A phenylalanine on a helix, flanked by a lysine-rich loop and a stretch bearing histidine and glutamine, marks the binding site on the addiction module toxin RelE from Candidatus Saccharibacteria. A 78-residue minibinder was modelled against this site. However plausible they may seem, the structures and binding effects described here were all computed, and none was measured.

Target sequence: MSTGGRYLVQFDPYTKNHFIKSITKRYSSRQWQATRKSLEFVLEHIDQHILTDKARTIHASDVGRIVKLYFKIAGTKDSARGSGNRAIVFLDDTLHIARVLLVYSKKEICQPNETVKWQKVINEQFPEIMKKFPGR

Starting binder sequence: NELEEDENRESTEEEFEERLALFEEIKAVFKKKIAEYEKAGDEKALEKASILQAMAGLYLLVGAEPRRLREVLKEIEQ

The two are predicted to dock like this:
Amino acid sequence: MSTGGRYLVQFDPYTKNHFIKSITKRYSSRQWQATRKSLEFVLEHIDQHILTDKARTIHASDVGRIVKLYFKIAGTKDSARGSGNRAIVFLDDTLHIARVLLVYSKKEICQPNETVKWQKVINEQFPEIMKKFPGR
Amino acid sequence: NELEEDENRESTEEEFEERLALFEEIKAVFKKKIAEYEKAGDEKALEKASILQAMAGLYLLVGAEPRRLREVLKEIEQ
């Protein structure tokens, strides 16, 4: 059995420098590392029917998907939904790479325009990825 | 339904520690089982293991009750 259907998970340098760095100032290294490992495990197996049903697909094309996941920071008291934490991920379905583009909290992004704000960031920072979704 | 309830519940620091310990155990057991299934060429068992690993990841990610992770261990060890 090969690892077919499994994704190699990568955190984009942009999100490491702008979002994860901020998270590690607010939460312990242990909390973040546990959260990161959980995200990696889920994304590695994203194509399982359970994960596909739980990851919200924002854009889709013949080469990939943009998906949004919610999560909690491990070791905090907030519920997963109440925390407002989200990850925006590009799934390269040709190479089976899951590239984490953004990791943020809705509480840190002014609501109700969360969707507009993160879409603006990905259009500005990842135009080559977004060109893969011309019918968006 | 059960995952939705877990997604909306708050959890304790004690549950967090228990979930982490269970997840490490799950990773060790699954590594062993997957190697056995690969050697045997048992594709159905490999698919089941993949689904269970994904479920364990989701349970950890949403802070599910530790009993969910214990159920995953029971399922793979059968």

In the starting model, binder helix 1 and the loop after it lay along target Y70, K72 and K77 to R81. Helix 2 ran across target R30 to F41, and helix 3 reached target S38 to K54 and F71. Each mutant carried one substitution in the binder and was compared with the reference, the best design up to that point.

## Mutant 1: R9->K

R9->K left predicted affinity essentially unchanged. In the loop after binder helix 1, the arginine had only grazed target S79, and the lysine was similarly marginal near target K72 and K77. The exchange preserved the positive charge at a position that appeared to contribute little. The starting design remained the reference.

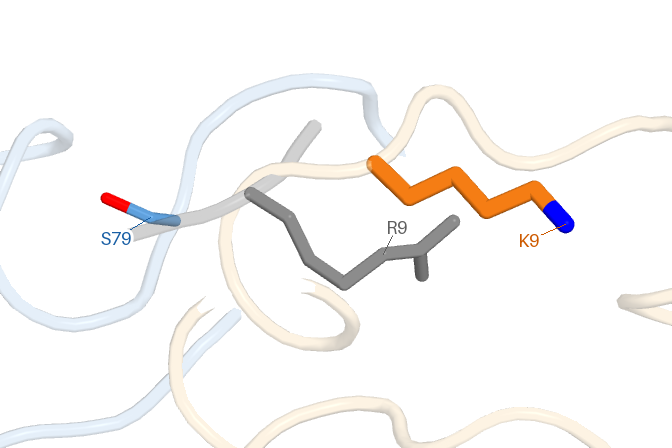
Binder R9->K near target S79, with the old side chain in gray, the new one in orange and target residues in blue. Dashes in these pictures mark polar contacts in a single prediction; the description keeps to bonds found in a majority of the models.

## Mutant 2: E17->M

The substitution E17->M was predicted to destabilize the complex and was not kept. On binder helix 2, the glutamate had formed a salt bridge with target R30. Methionine cannot pair with that charge, which probably accounted for the loss, although the mutant gave no reliable pose to inspect.

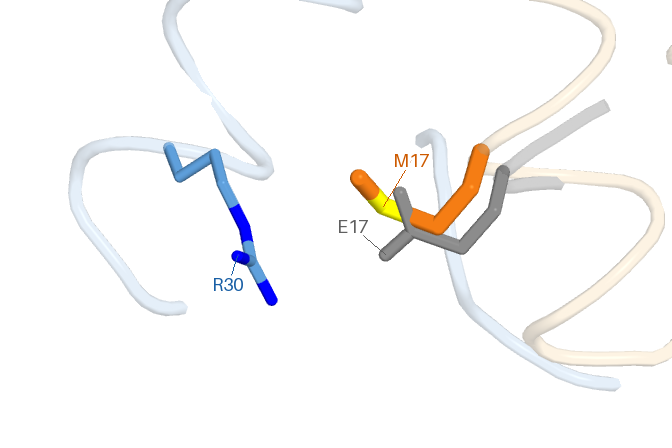
Binder E17->M beside target R30.

## Mutant 3: I51->Y

With I51->Y, predicted affinity stayed about level. The isoleucine on binder helix 3 made only glancing contact with target Q48, and the tyrosine did no more. A larger ring evidently found nothing extra to rest against, and the reference stood.

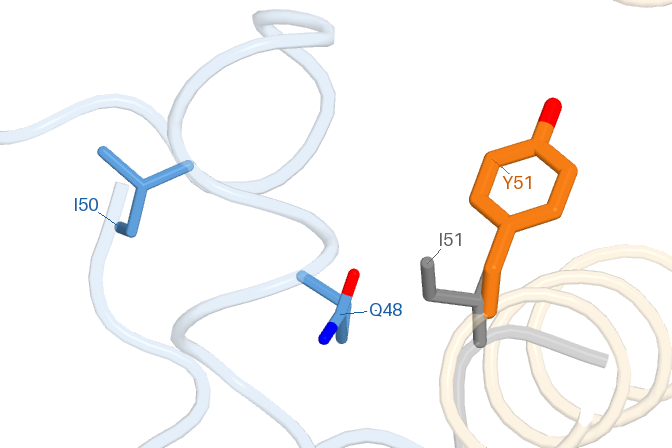
Binder I51->Y with target Q48 and I50.

## Mutant 4: L61->Q

L61->Q decreased predicted affinity and was discarded. The leucine on binder helix 3 had nestled against target S38, L39, V42 and F71, while its backbone hydrogen-bonded to that of target K72. No dependable pose emerged for the mutant. A polar amide was presumably a poor match for this largely nonpolar pocket.

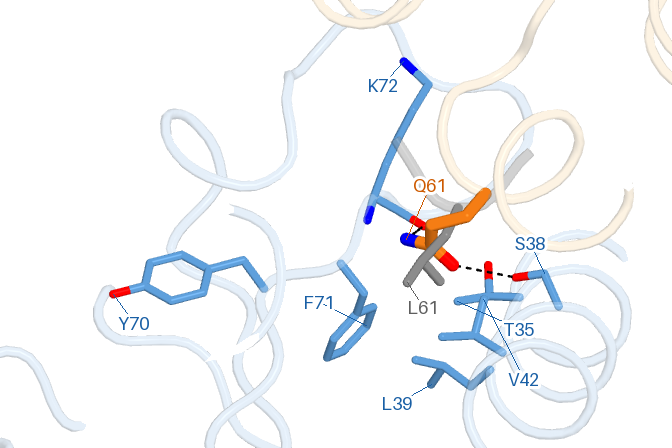
Binder L61->Q among target S38, L39, V42, F71 and their neighbors.

## Mutant 5: I51->T

I51->T increased predicted affinity. Where the binder's isoleucine had merely brushed target Q48, the threonine formed a hydrogen bond to it. Threonine retains the branched shape but places a hydroxyl close to the backbone, probably better positioned for the glutamine than the distant hydroxyl of tyrosine. Binder L3 lost its contact with target K54, yet the mutant became the reference.

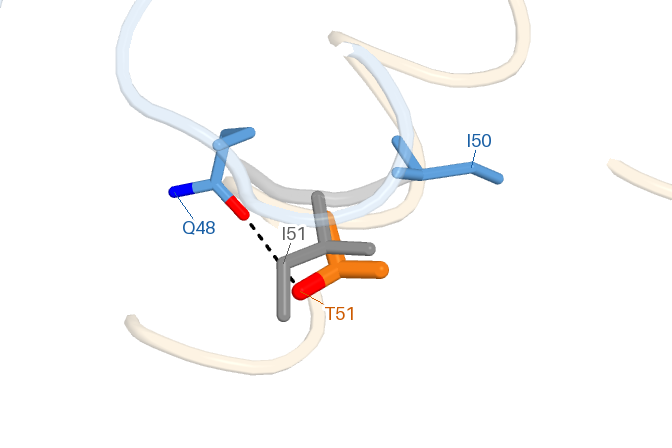
Binder I51->T with target Q48 and I50.

## Mutant 6: A54->T

A54->T was predicted to stabilize the complex and was carried forward. One turn further along binder helix 3, the alanine had rested against target Q48 and L51. The threonine lay against target Q48 and H49 and hydrogen-bonded to Q48, again suggesting that this glutamine suited a small polar partner.

The pose also shifted. Binder E7 and R9 gained backbone hydrogen bonds to target K72, while E7 gave up its bonds to target Y70 and A80, so the benefit may not have been purely local.

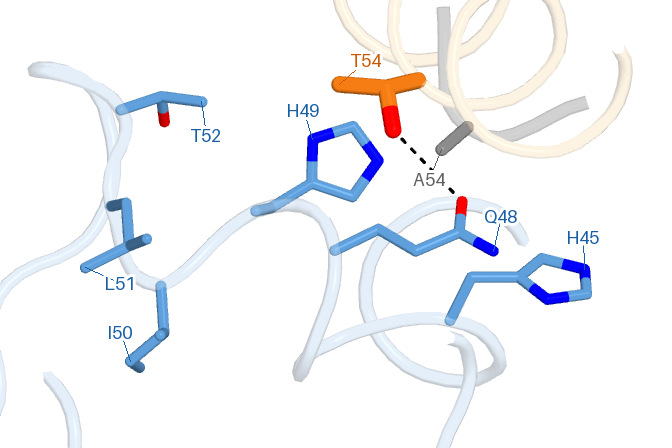
Binder A54->T beside target H45, Q48, H49 and L51.

## Mutant 7: F16->N

F16->N produced a large increase in predicted affinity. The phenylalanine on binder helix 2 had lain against target R30, Q31, A34, A74 and G75. The asparagine kept contact with G75 and hydrogen-bonded to the backbone of target G75 and T76. Exposed loop backbone offers polar groups that an amide can satisfy and a phenyl ring cannot, a likely source of the gain.

The binder moved as well, restoring the bonds from its E7 to target Y70 and A80 at the expense of the new backbone bonds to target K72. This mutant, now with three substitutions, became the reference.

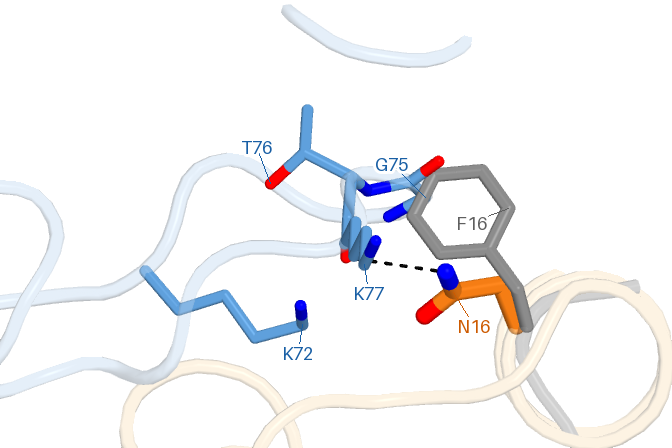
Binder F16->N near target K72, G75, T76 and K77, with the old binder laid onto the new pose.

## Mutant 8: F23->I

With F23->I, predicted affinity decreased, and the substitution was dropped. The ring on binder helix 2 had spanned target A34, K37, S38 and F41, whereas isoleucine reached only A34 and K37. The pose shifted, and binder E7 lost its hold on target Y70 and A80. Nonpolar character alone seemed insufficient without the reach of the ring.

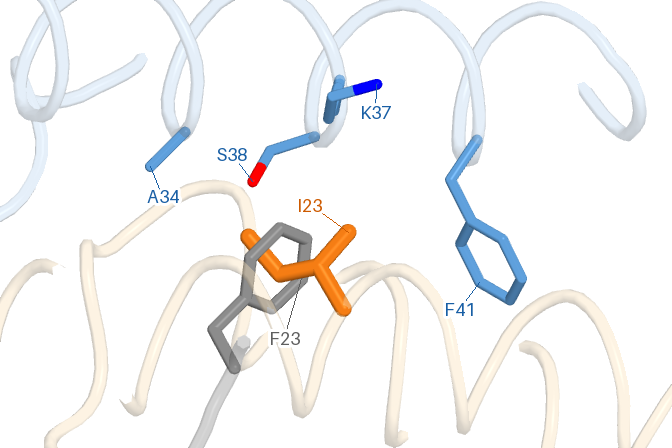
Binder F23->I against target A34, K37, S38 and F41.

## Mutant 9: E38->I

E38->I was predicted to destabilize the complex strongly and was not retained. Neither side chain at this position on binder helix 2 made a lasting contact with the target. Elsewhere, binder L58 lost contact with target I50, and binder E7 gained a salt bridge to target K54. These changes did not readily explain so large an effect.

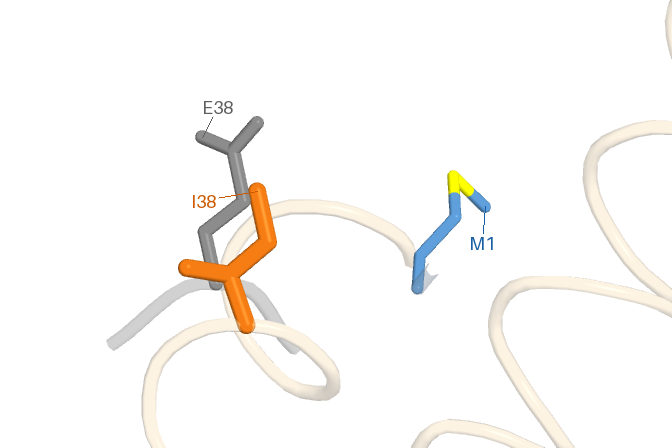
Binder E38->I with target M1.

## Mutant 10: E10->W

The substitution E10->W sharply decreased predicted affinity, leaving the reference in place. The glutamate in the binder loop had lain against target K77, close to the like charge of target D78. Tryptophan removed that repulsion and touched both residues. However, binder E7 and N8 no longer packed against target R81, and binder N16 lost its hydrogen bond to target G75. The bulky indole may have disturbed the fit of the neighboring segments.

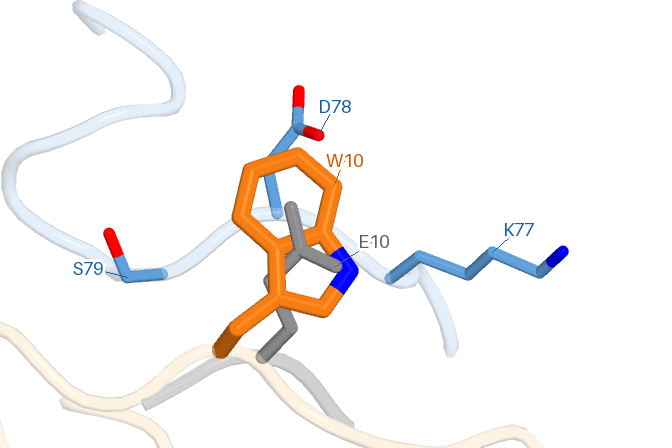
Binder E10->W beside target K77, D78 and S79.

## Mutant 11: F23->T

For F23->T, the decrease in predicted affinity was large, and phenylalanine was kept. The mutant could not be placed on the target with confidence. Being small and polar, threonine probably replaced even less of the ring's packing on target A34, K37, S38 and F41 than isoleucine had.

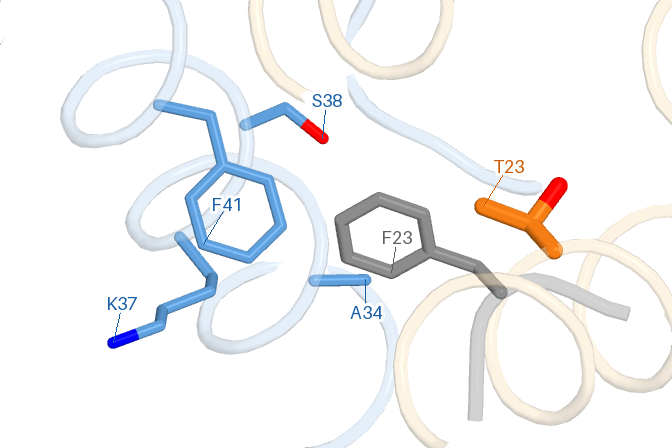
Binder F23->T with target A34, K37, S38 and F41, the mutant laid onto the earlier design's pose.

## Mutant 12: E38->R

E38->R had no appreciable effect on predicted affinity and was not adopted. The glutamate had no stable partner, and the arginine merely came near the like charge of target R6. Binder L58 again lost contact with target I50, so that loss alone could not explain the isoleucine result. This position may simply have preferred a long, polar, helix-favoring side chain of either charge.

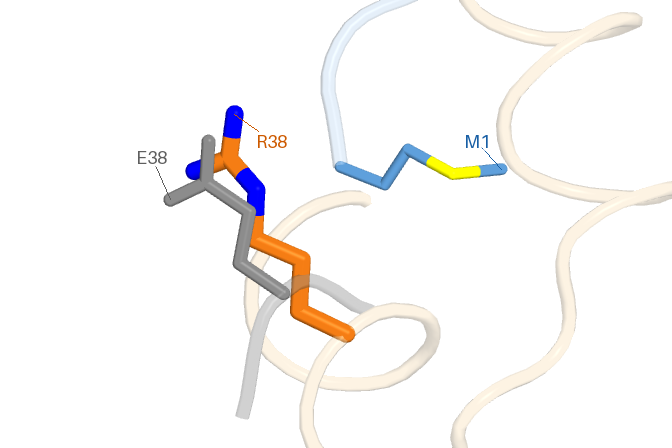
Binder E38->R with target M1.

## Mutant 13: E7->K

E7->K was predicted to destabilize the complex severely and was rejected. On binder helix 1, the glutamate had hydrogen-bonded to target Y70, formed a salt bridge with target R81, packed against both, and paired its backbone with target A80 and R81. The lysine only skimmed target S79 to R81. Binder N16 and T54 also lost their bonds to target G75 and Q48, respectively. A positive charge facing the arginine probably dislodged this anchor and loosened the wider interface.

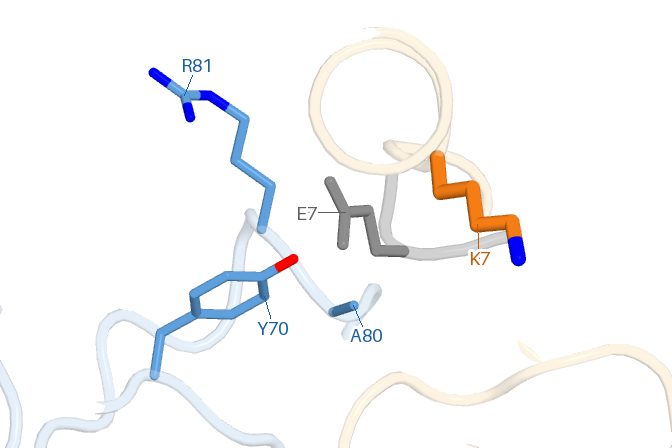
Binder E7->K with target Y70, A80 and R81.

## Mutant 14: Q53->E

Predicted affinity after Q53->E was comparable to that of the reference, which was retained. Like the glutamine, the glutamate on binder helix 3 rested on target F41. It added a salt bridge to target R6 but also approached the negative charge of target E44. Meanwhile, binder T54 traded its hydrogen bond with target Q48 for one to the backbone of target F41. The gains and losses appeared to cancel.

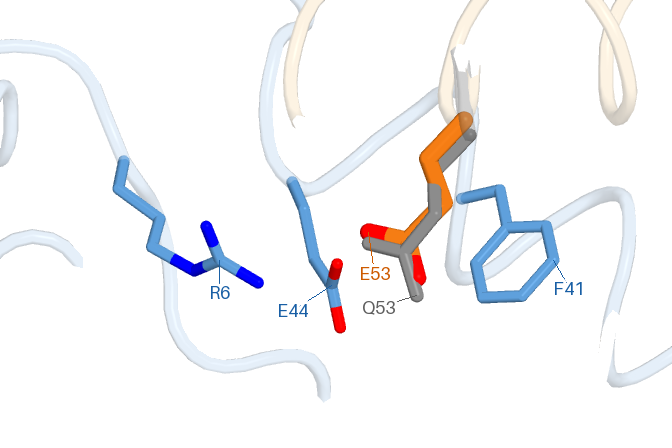
Binder Q53->E among target R6, F41 and E44.

## Mutant 15: I34->L

I34->L was predicted to be roughly neutral and was not carried forward. Neither isomer on binder helix 2 engaged the target consistently, as might be expected of a conservative exchange away from the main contacts. Binder S50 lost its hydrogen bond to target H45 without evident cost.

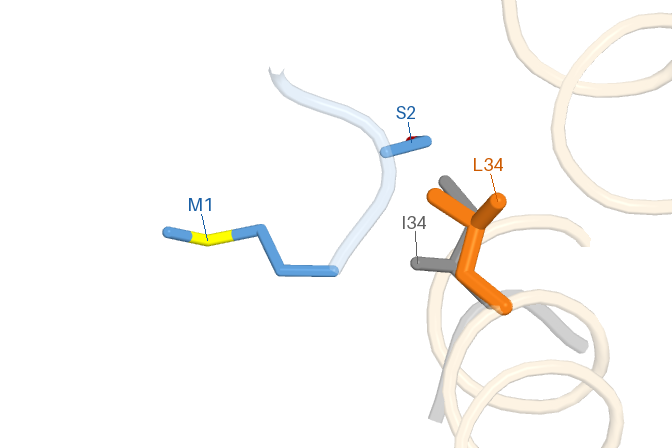
Binder I34->L with target M1 and S2.

## Mutant 16: L20->M

L20->M made little difference to predicted affinity, so leucine stayed. On binder helix 2, the leucine had leaned on target R30, and the longer methionine reached target Q31 and A74 as well. Binder E10 also gained a salt bridge to target K77. The extra contacts brought no clear benefit, perhaps because a more flexible side chain costs more to hold in place.

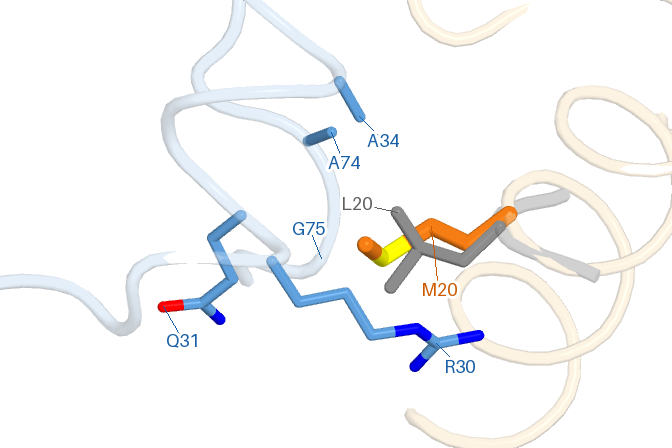
Binder L20->M with target R30, Q31, A34, A74 and G75.

## Mutant 17: L61->F

L61->F greatly decreased predicted affinity and was set aside. As with glutamine at this binder position, no trustworthy pose was obtained. Phenylalanine is nonpolar, but its rigid ring was probably too large for the space that leucine filled among target S38, L39, V42 and F71. Together, the two mutants suggested that this pocket selected for both shape and hydrophobicity.

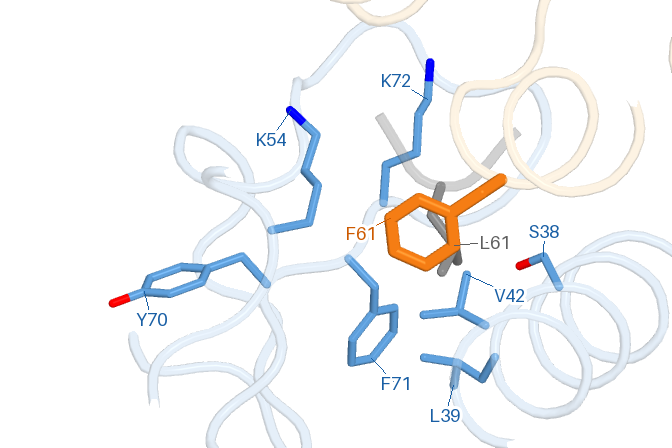
Binder L61->F among target S38, L39, V42, F71 and their neighbors.

## Mutant 18: Q53->I

Q53->I was predicted neither to stabilize nor to destabilize the complex noticeably, and the reference was unchanged. The isoleucine lay on target F41, as glutamine and glutamate had. Binder T54 gained contact with target H45, while binder S50 lost its hydrogen bond to that histidine. The contact with F41 thus seemed to tolerate polar, charged and nonpolar side chains alike.

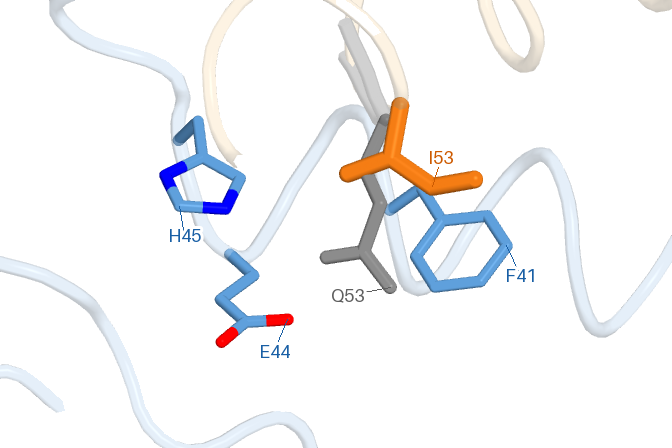
Binder Q53->I with target F41, E44 and H45.

## The resulting design

The best design was mutant 7, which combined I51->T, A54->T and F16->N. Its interface was modelled with confidence, and its predicted affinity was far above that of the starting binder.

Final binder sequence: NELEEDENRESTEEENEERLALFEEIKAVFKKKIAEYEKAGDEKALEKASTLQTMAGLYLLVGAEPRRLREVLKEIEQ

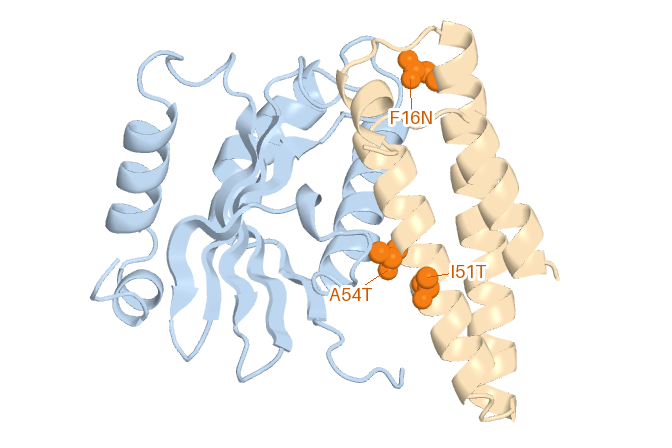
The final complex, with the target in pale blue, the binder in pale orange and side chains that differ from the start as orange spheres.

## What the predictions favored

The predictions favored two well-fitted nonpolar anchors on the binder: leucine at position 61, in the pocket formed by target S38, L39, V42 and F71, and phenylalanine at position 23, reaching from target A34 to F41. Around these they favored glutamate at binder position 7, facing target Y70 and R81, and at position 17, facing target R30.

The predicted gains came from small polar side chains. Asparagine at binder position 16 bonded to the backbone of the target's G75 and T76, and threonines at positions 51 and 54 each bonded to target Q48 when introduced, although only T54 retained that bond in the final model. Binder positions 9, 20, 34 and 53 tolerated the substitutions tried without a predicted benefit.

The changes to avoid, by these predictions, were a polar or aromatic replacement for binder L61, a smaller side chain in place of F23, loss of the negative charge at E7 or E17, tryptophan at loop position 10 and, for reasons the contacts left unclear, isoleucine at position 38.